Interface edits in a minibinder against a DUF2442 domain-containing protein

The target is a DUF2442 domain-containing protein from a Planctomycetaceae bacterium.

Target sequence: MSTLTLANSPTAVEVRISDDTLTVTLADGRVVSVPISWYPRLSHALPQHRSIWEFIGRGHGIHWPELDEDISVENLLLGQPSGEGARSFSRWKQWYREKLIEQDAAANGGPAPPPGNSGVTAGTPSVS

Starting binder sequence: MTEEERKKLLKELFKEVRFIYKKFVKKGGIFSEEVQKDFNEALEKVLKKFGLSVEEYAKLGLDIVPKDKEELKKLYEKLKKLQ

A model of the two together, with the target as the first chain:
């Protein structure tokens, strides 16, 4: 396979993320939108961490530094959601929780006690 | 180069090499000219970001440019351990 079809695959030139949608614009002009729920790490993450991304692999991949998540442009085009298993995701959630606690401790002196019967105003862990 | 700068460089290199390695594995583990090109461009990108020459990179003890699948795997595992 010295001339893989992936060598000719289009690269990403723009990424947009909302609370429910990941939209990627390709160098060939195509726009692909997928549910963010296809990628549990993105769905779980705080919005500000989802908005921090960079291209990797010559634009064939997208990396989220705060989440340690990579997404392949080819997989988006193939309609392939995350293949991450539950055990891997649980380890990542623990890592991410510890990261958030450390960041909050540096800024605000540590995690607050759980609120009483009011909901978590920051929303789900993927938003807070 | 400081130890902090070295750690940042290795982190940047690892994320590029990890993507390349995952793609290589998914495509059947064939070390092609595309894999070599992916790595060369990733290395150039990282060196440019840190203002380093290829000679200075070699002094970091990571001067193995992978030329086959075993060297790519070894580089990936080495970088992963350094994280």
């Amino acid at each position: 396979m010295s001339t893989l079809t992936l060598a000719n695959s289009p690269t990403a030139v723009e990424v947009r993320i909302s609370d429910d949608t990941l939209t990627v614009t390709l160098a060939d002009g195509r726009v692909v939108s997928v549910p963010i729920s296809w990628y549990p790490r993105l769905s779980h993450a705080l919005p500000q961490h989802r908005s921090i991304w960079e291209f990797i692999g010559r634009g064939h991949g997208i990396h989220w530094p705060e989440l340690d998540e990579d997404i392949s442009v080819e997989n988006l085009l193939l309609g392939q959601p995350s293949g991450e298993g539950a055990r891997s995701f649980s380890r990542w959630k623990q890592w991410y929780r510890e990261k958030l606690i450390e960041q909050d401790a540096a800024a605000n002196g540590g995690p607050a006690p759980p609120p009483g019967n009011s909901g978590v105003t920051a929303g789900t862990p993927s938003v807070s | 180069m400081t130890e902090e700068e070295r750690k940042k460089l290795l982190k940047e290199l690892f994320k590029e090499v990890r993507f390349i390695y995952k793609k290589f594995v998914k495509k059947g583990g064939i070390f092609s000219e595309e894999v070599q090109k992916d790595f060369n461009e990733a290395l150039e990108k990282v060196l440019k970001k840190f203002g380093l020459s290829v000679e200075e990179y070699a002094k970091l003890g990571l001067d193995i440019v992978p030329k086959d699948k075993e060297e790519l795997k070894k580089l990936y595992e080495k970088l992963k351990k350094l994280q």

All structures, and all judgements that an edit strengthens, weakens or maintains binding, are computed rather than measured.

1. The first mutant carries E16K and D38T. Binder Glu16, in helix 1, rests against target Ile56 and hydrogen-bonds to the backbone of target Gly57, while Asp38, in helix 2, forms a salt bridge with target Arg58. The pair is predicted to destabilize the complex greatly, so the starting design remains the current lead. No reliable binding arrangement emerges, perhaps because both acidic anchors are removed.

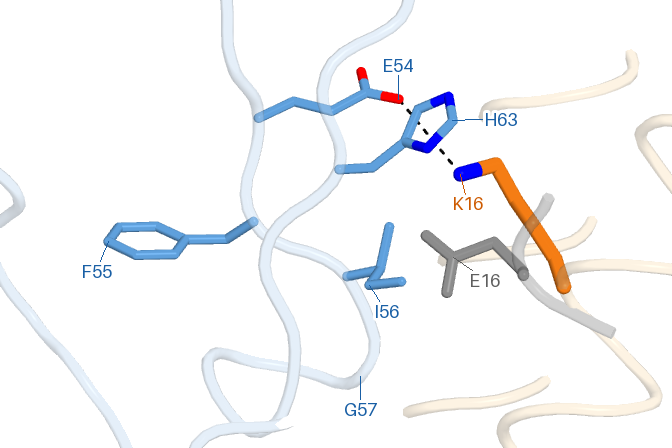
Binder edit E16K near target Ile56 and Gly57, with the old side chain gray, the new one orange and target residues blue. In every panel, a dashed line is a polar contact in that particular model; the text goes by what most predictions agree on, which may be fewer bonds.

2. K26E changes a binder loop lysine that hydrogen-bonds to target Gln80, and E41F replaces a helix 2 glutamate that packs and pairs with target Arg58. Together they are predicted to stabilize the complex, and this mutant becomes the current lead. Glu26 hydrogen-bonds to target Asn75, and Phe41 lies against Arg58. An aromatic face may suit arginine's flat, charged group, although either edit could supply the gain.

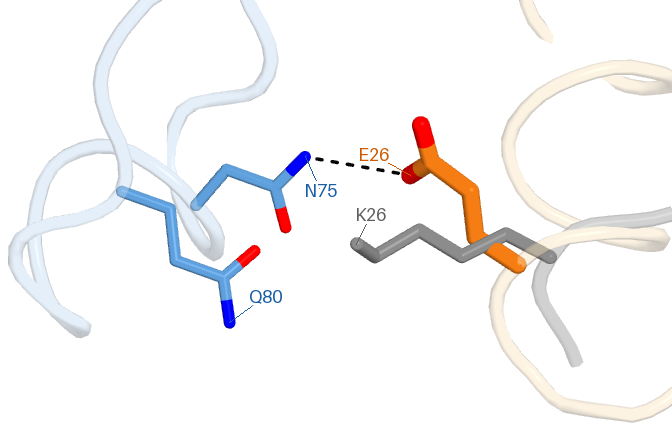
K26E with target Asn75 and Gln80.

3. E34N and F41I both alter helix 2, where Glu34 hydrogen-bonds to target Ser9 and Phe41 meets target Arg58. A large destabilization is predicted. The binder cannot be placed with confidence; asparagine may be too short to reach the serine, and isoleucine offers the arginine no ring.

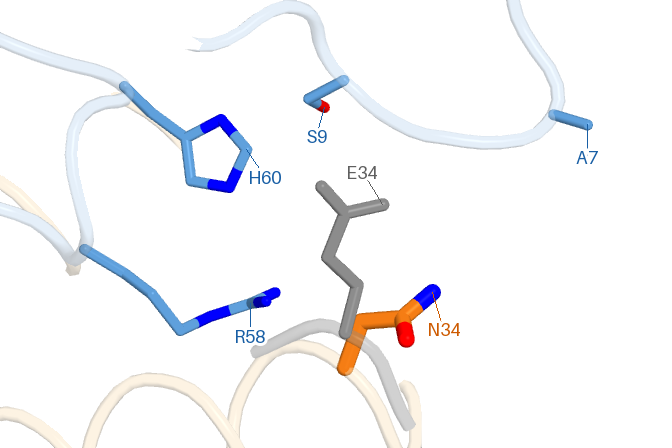
E34N, overlaid on the earlier pose, near target Ser9, Arg58 and His60.

4. E34F replaces the same partner of target Ser9, while K37L changes a helix 2 lysine that only grazes target Arg58. This mutant is predicted to destabilize the complex severely. Its position is uncertain, so contacts cannot explain the result, although phenylalanine could not keep the glutamate's hydrogen bond.

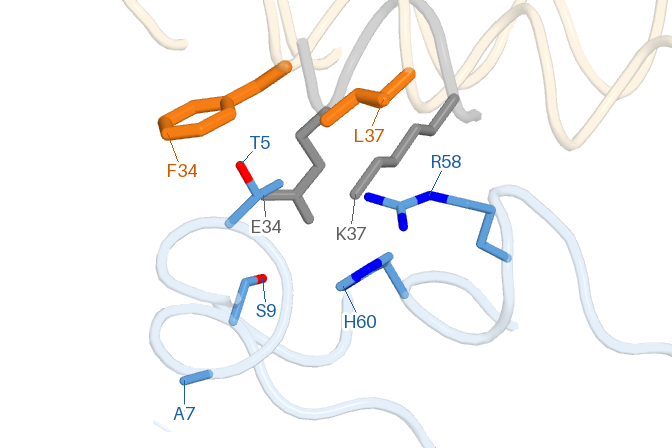
E34F and K37L with target Ser9, Arg58 and His60.

5. In helix 1, R18Y replaces the arginine that forms salt bridges with target Asp68 and Asp70, and K23G removes a side chain that brushes target Ser9, His60 and Glu74. The complex is predicted to be far less stable, with no dependable pose. Tyrosine cannot balance the aspartates' charge, and glycine may also loosen the helix.

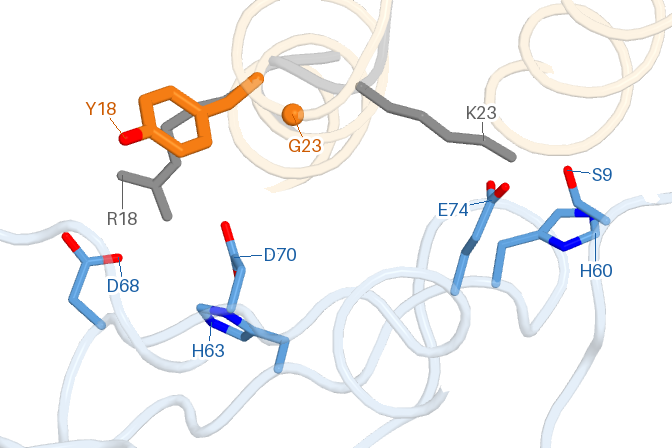
R18Y and K23G, overlaid on the earlier pose, with target Asp68, Asp70 and Glu74.

6. R18K and E34Q make conservative changes to the binder's partners of the target aspartates and Ser9, respectively. They are predicted to destabilize the complex sharply, and the binding mode is unresolved. Since lysine keeps the charge, arginine's reach and forked shape may matter, but the glutamine could also be responsible.

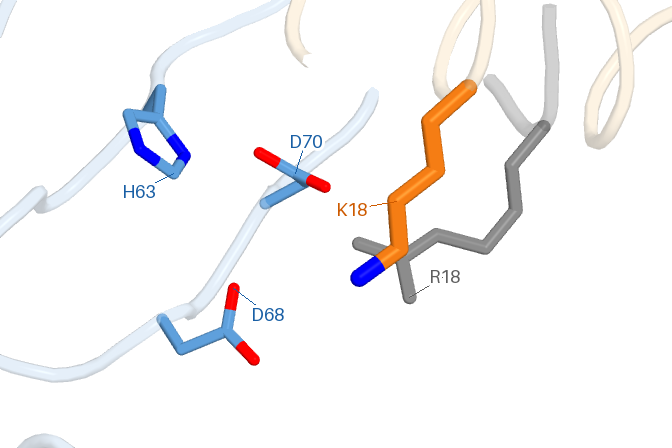
R18K beside target His63, Asp68 and Asp70.

7. K15I replaces a helix 1 lysine lying against target His63, and K37Q changes the lysine at the edge of target Arg58. The edits are predicted to stabilize the complex greatly, and both enter the current lead. Ile15 packs against target Ile56 as well as His63, Gln37 remains peripheral, and binder Glu26 loses its hydrogen bond to target Asn75. Added hydrophobic packing and less positive charge near Arg58 are both plausible causes.

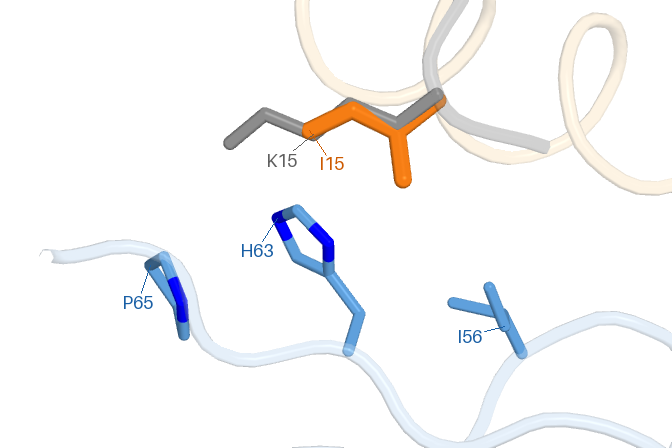
K15I among target Ile56, His63 and Pro65.

8. I15Y alters that contact with target Ile56 and His63, while K45E replaces a helix 2 lysine that hydrogen-bonds to the backbone of target Phe55. The prediction is a strongly destabilized complex. Tyr15 keeps only His63, and Glu45 makes no lasting contact, probably because a carboxylate cannot donate the lysine's hydrogen bond. Either loss could contribute.

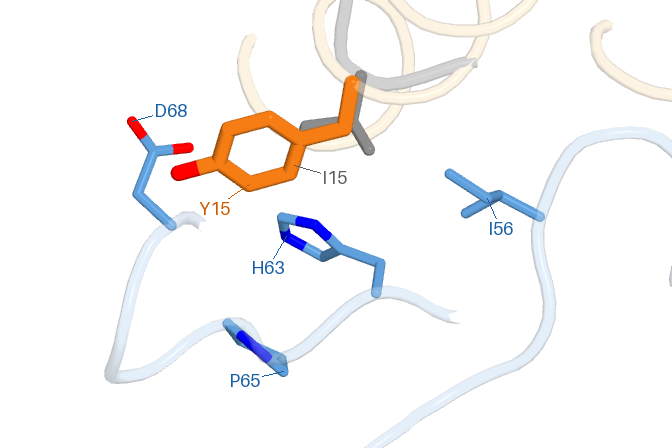
I15Y with target Ile56, His63 and Asp68.

9. I15L reshapes the side chain against target Ile56 and His63, and K27N removes a binder loop salt bridge to target Glu74. This combination is predicted to destabilize the complex. Leu15 loses Ile56 and Asn27 scarcely reaches Glu74, losses that appear to outweigh a new hydrogen bond from binder Gln37 to target Arg58.

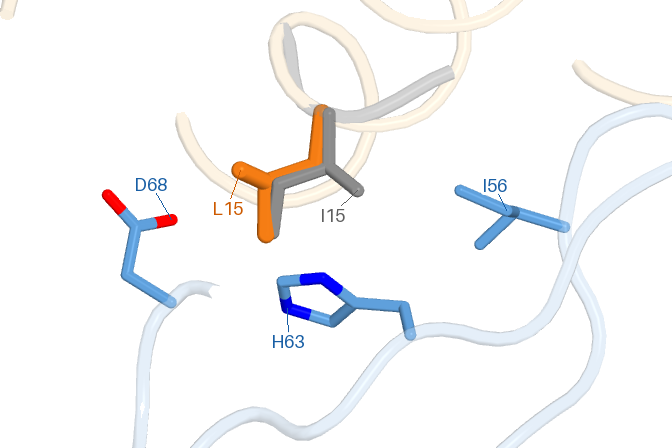
I15L near target Ile56 and His63.

10. E16H and K45W change the binder residues that hydrogen-bond to the target backbone at Gly57 and Phe55, respectively. Predicted stability falls steeply. His16 preserves the glutamate's packing against target Ile56 but not its hydrogen bond, and Trp45 finds no steady partner. Bulk seems a poor substitute for these polar links.

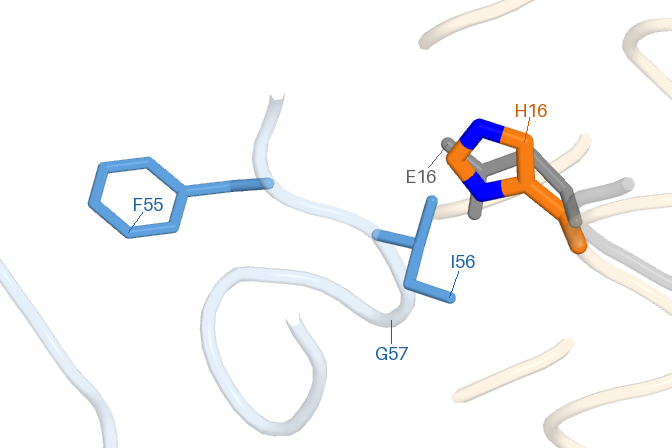
E16H beside target Phe55, Ile56 and Gly57.

11. E26A and Q37W replace binder residues in only glancing contact with target Asn75 and Arg58. The mutant is predicted to destabilize the complex greatly and yields no trustworthy pose. The faint original contacts do not explain so large an effect.

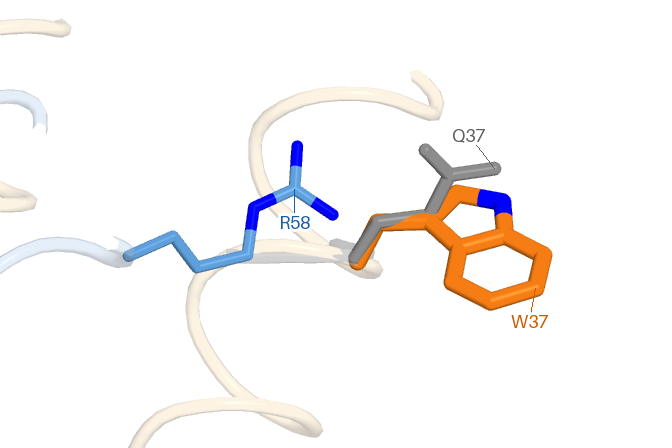
Q37W, overlaid on the earlier pose, with target Arg58.

12. K27Q and F41Q put glutamine in place of the lysine paired with target Glu74 and the ring against target Arg58. A much less stable complex is predicted. The binder shifts, and Gln27 hardly meets Glu74, although Gln41 and Gln37 both pack against Arg58. That packing apparently cannot make up for the lost salt bridge, the lost ring or both.

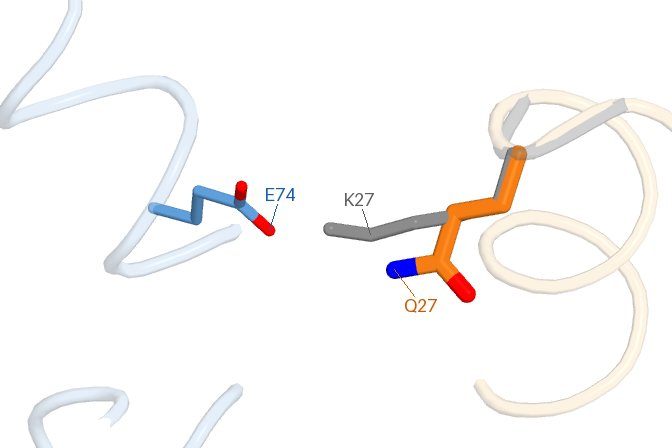
K27Q near target Glu74, with the old binder overlaid on the new pose.

13. R18E reverses the charge facing target Asp68 and Asp70, and E34T changes a glutamate now only skimming target Ser9 and Arg58. These edits are predicted to destabilize the complex severely. No clear placement is found, with repulsion between Glu18 and the aspartates a likely contributor.

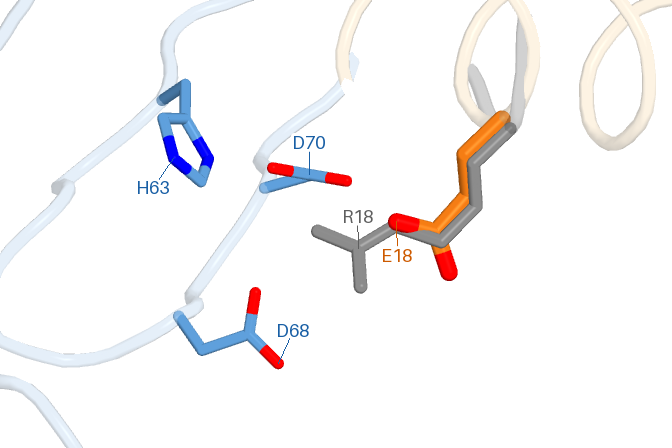
R18E, overlaid on the earlier pose, with target Asp68 and Asp70.

14. F19Y adds a hydroxyl to the helix 1 ring nestled among target Ile56, Gly57, His60, Gly61 and Ser72, while K45M removes the amine bonded to the backbone of target Phe55. The predicted destabilization is large. Tyr19 gains a hydrogen bond to the His60 backbone but loses Ser72, and Met45 has no persistent contact. The hydroxyl may fit poorly, or the lysine's loss may dominate.

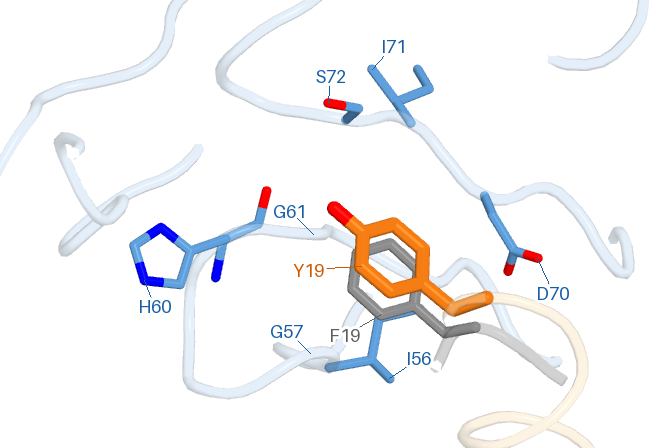
F19Y among target Ile56, Gly57, His60, Gly61 and Ser72.

15. F19T and F41E replace the binder's rings in that pocket and against target Arg58. The complex is predicted to be greatly destabilized, and its geometry is uncertain. Because the starting design docks with Glu41, suspicion falls more on threonine, which is probably too small to fill the pocket.

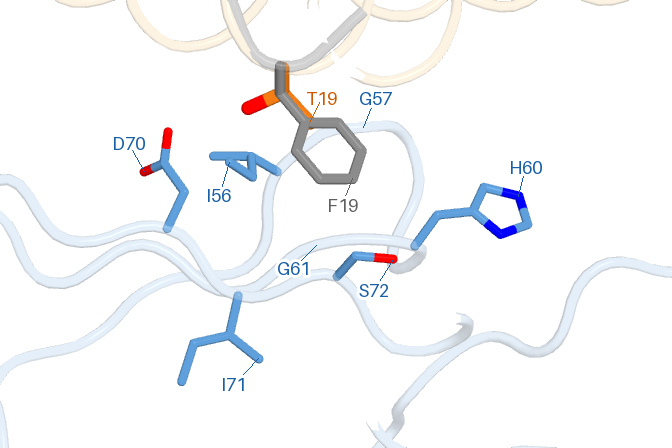
F19T, overlaid on the earlier pose, with target Ile56, His60 and Ser72.

16. F19V and F41M exchange the same rings, beside target His60 and Arg58, for nonaromatic hydrophobic side chains. This mutant too is predicted to destabilize the complex strongly, leaving no convincing pose. Hydrophobicity alone therefore seems insufficient at one or both sites.

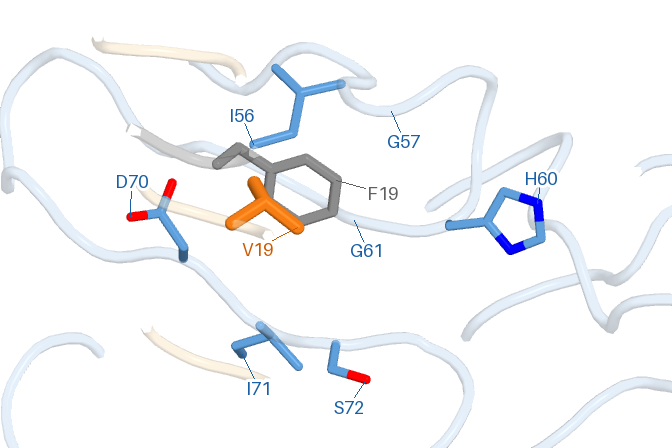
F19V with target Ile56, His60 and Ser72.

17. R18Y again replaces the partner of target Asp68 and Asp70, now with K27R at the lysine paired with target Glu74. A major loss of stability is predicted, and the binder has no well-defined position. Since K27R retains its charge, the missing Arg18 salt bridges are the likelier cause.

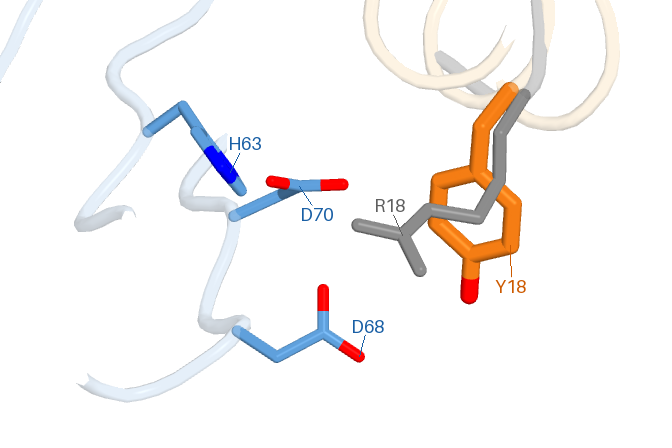
R18Y, overlaid on the earlier pose, near target His63, Asp68 and Asp70.

18. V17L changes a helix 1 residue with no steady target contact, and D38L replaces the aspartate paired with target Arg58. The mutant is predicted to stabilize the complex and becomes the current lead. Leu17 still lacks a target partner, whereas Leu38 packs among target Leu6, Gly57, Arg58 and His60. In the shifted pose, binder Lys23 hydrogen-bonds to target Ser72 and packs against it and Glu74, while Ile15 leaves target Ile56 and Lys27 loses its salt bridge. The broader packing of Leu38 may outweigh these losses, though an indirect contribution from Leu17 cannot be excluded.

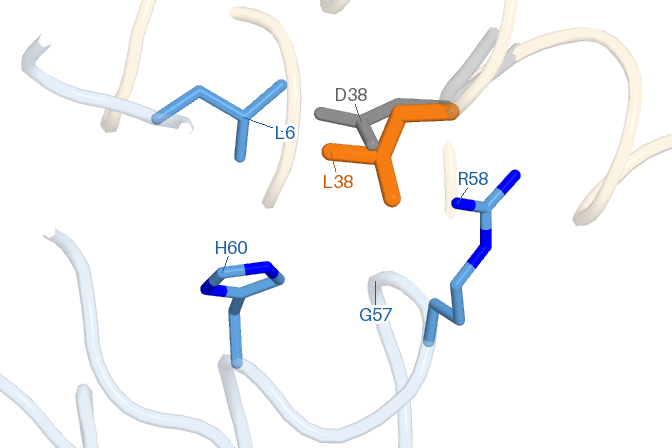
D38L with target Leu6, Gly57, Arg58 and His60, the old binder overlaid on the new pose.

19. I15K restores lysine where isoleucine meets target His63, and Q37E places an acid where glutamine grazes target Arg58. Together they are predicted to destabilize the complex greatly. Both contacts persist, but the binder moves, bringing its Glu12 close to target Glu54. Repulsion between these acids may contribute, as may the loss of a hydrophobic side chain at position 15.

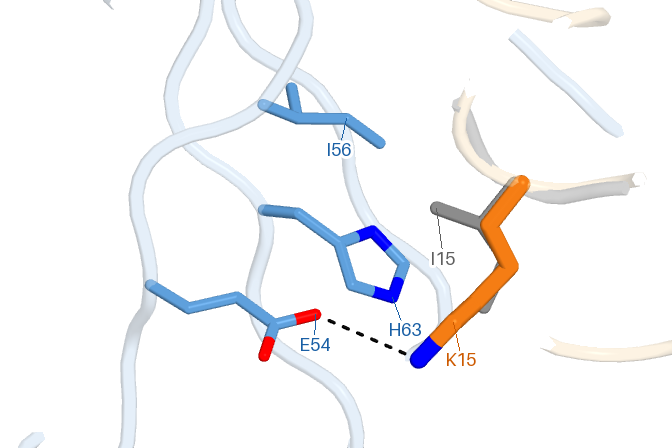
I15K near target Glu54, Ile56 and His63.

The best design overall is mutant 18, which carries K15I, V17L, K26E, K37Q, D38L and E41F. Its interface is modelled with confidence, and its complex is predicted to be far more stable than that of the starting design.

Final binder sequence: MTEEERKKLLKELFIELRFIYKKFVEKGGIFSEEVQQLFNFALEKVLKKFGLSVEEYAKLGLDIVPKDKEELKKLYEKLKKLQ

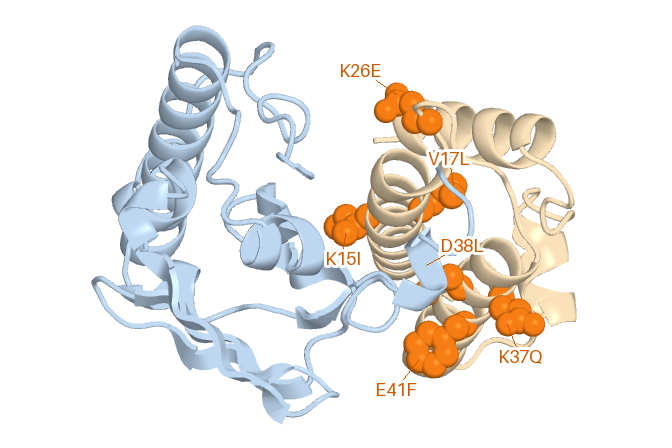
The whole final complex, with the target pale blue, the binder pale orange and side chains that differ from the start as orange spheres.

The predictions favor a hydrophobic centre bordered by specific polar anchors, although paired edits make each position's preference an inference. On binder helix 1, they favor phenylalanine at 19 for the target pocket around Ile56 and His60, isoleucine at 15 against target His63, and arginine at 18 for target Asp68 and Asp70. On helix 2, they favor leucine at 38 and an aromatic ring at 41 around target Arg58, with neutral glutamine at 37. Binder Glu16 and Lys45 supply hydrogen bonds to the target backbone. In the final pose, binder Lys23 also engages target Ser72, Glu74 and Asn75, while binder Phe24 and Glu34 cover target Leu6.

The predictions disfavor replacing Arg18, even with lysine, shrinking Phe19, giving up the ring at 41, or trading the backbone hydrogen bonds for bulk. A salt bridge to target Arg58 appears dispensable when a well-fitting nonpolar side chain takes its place.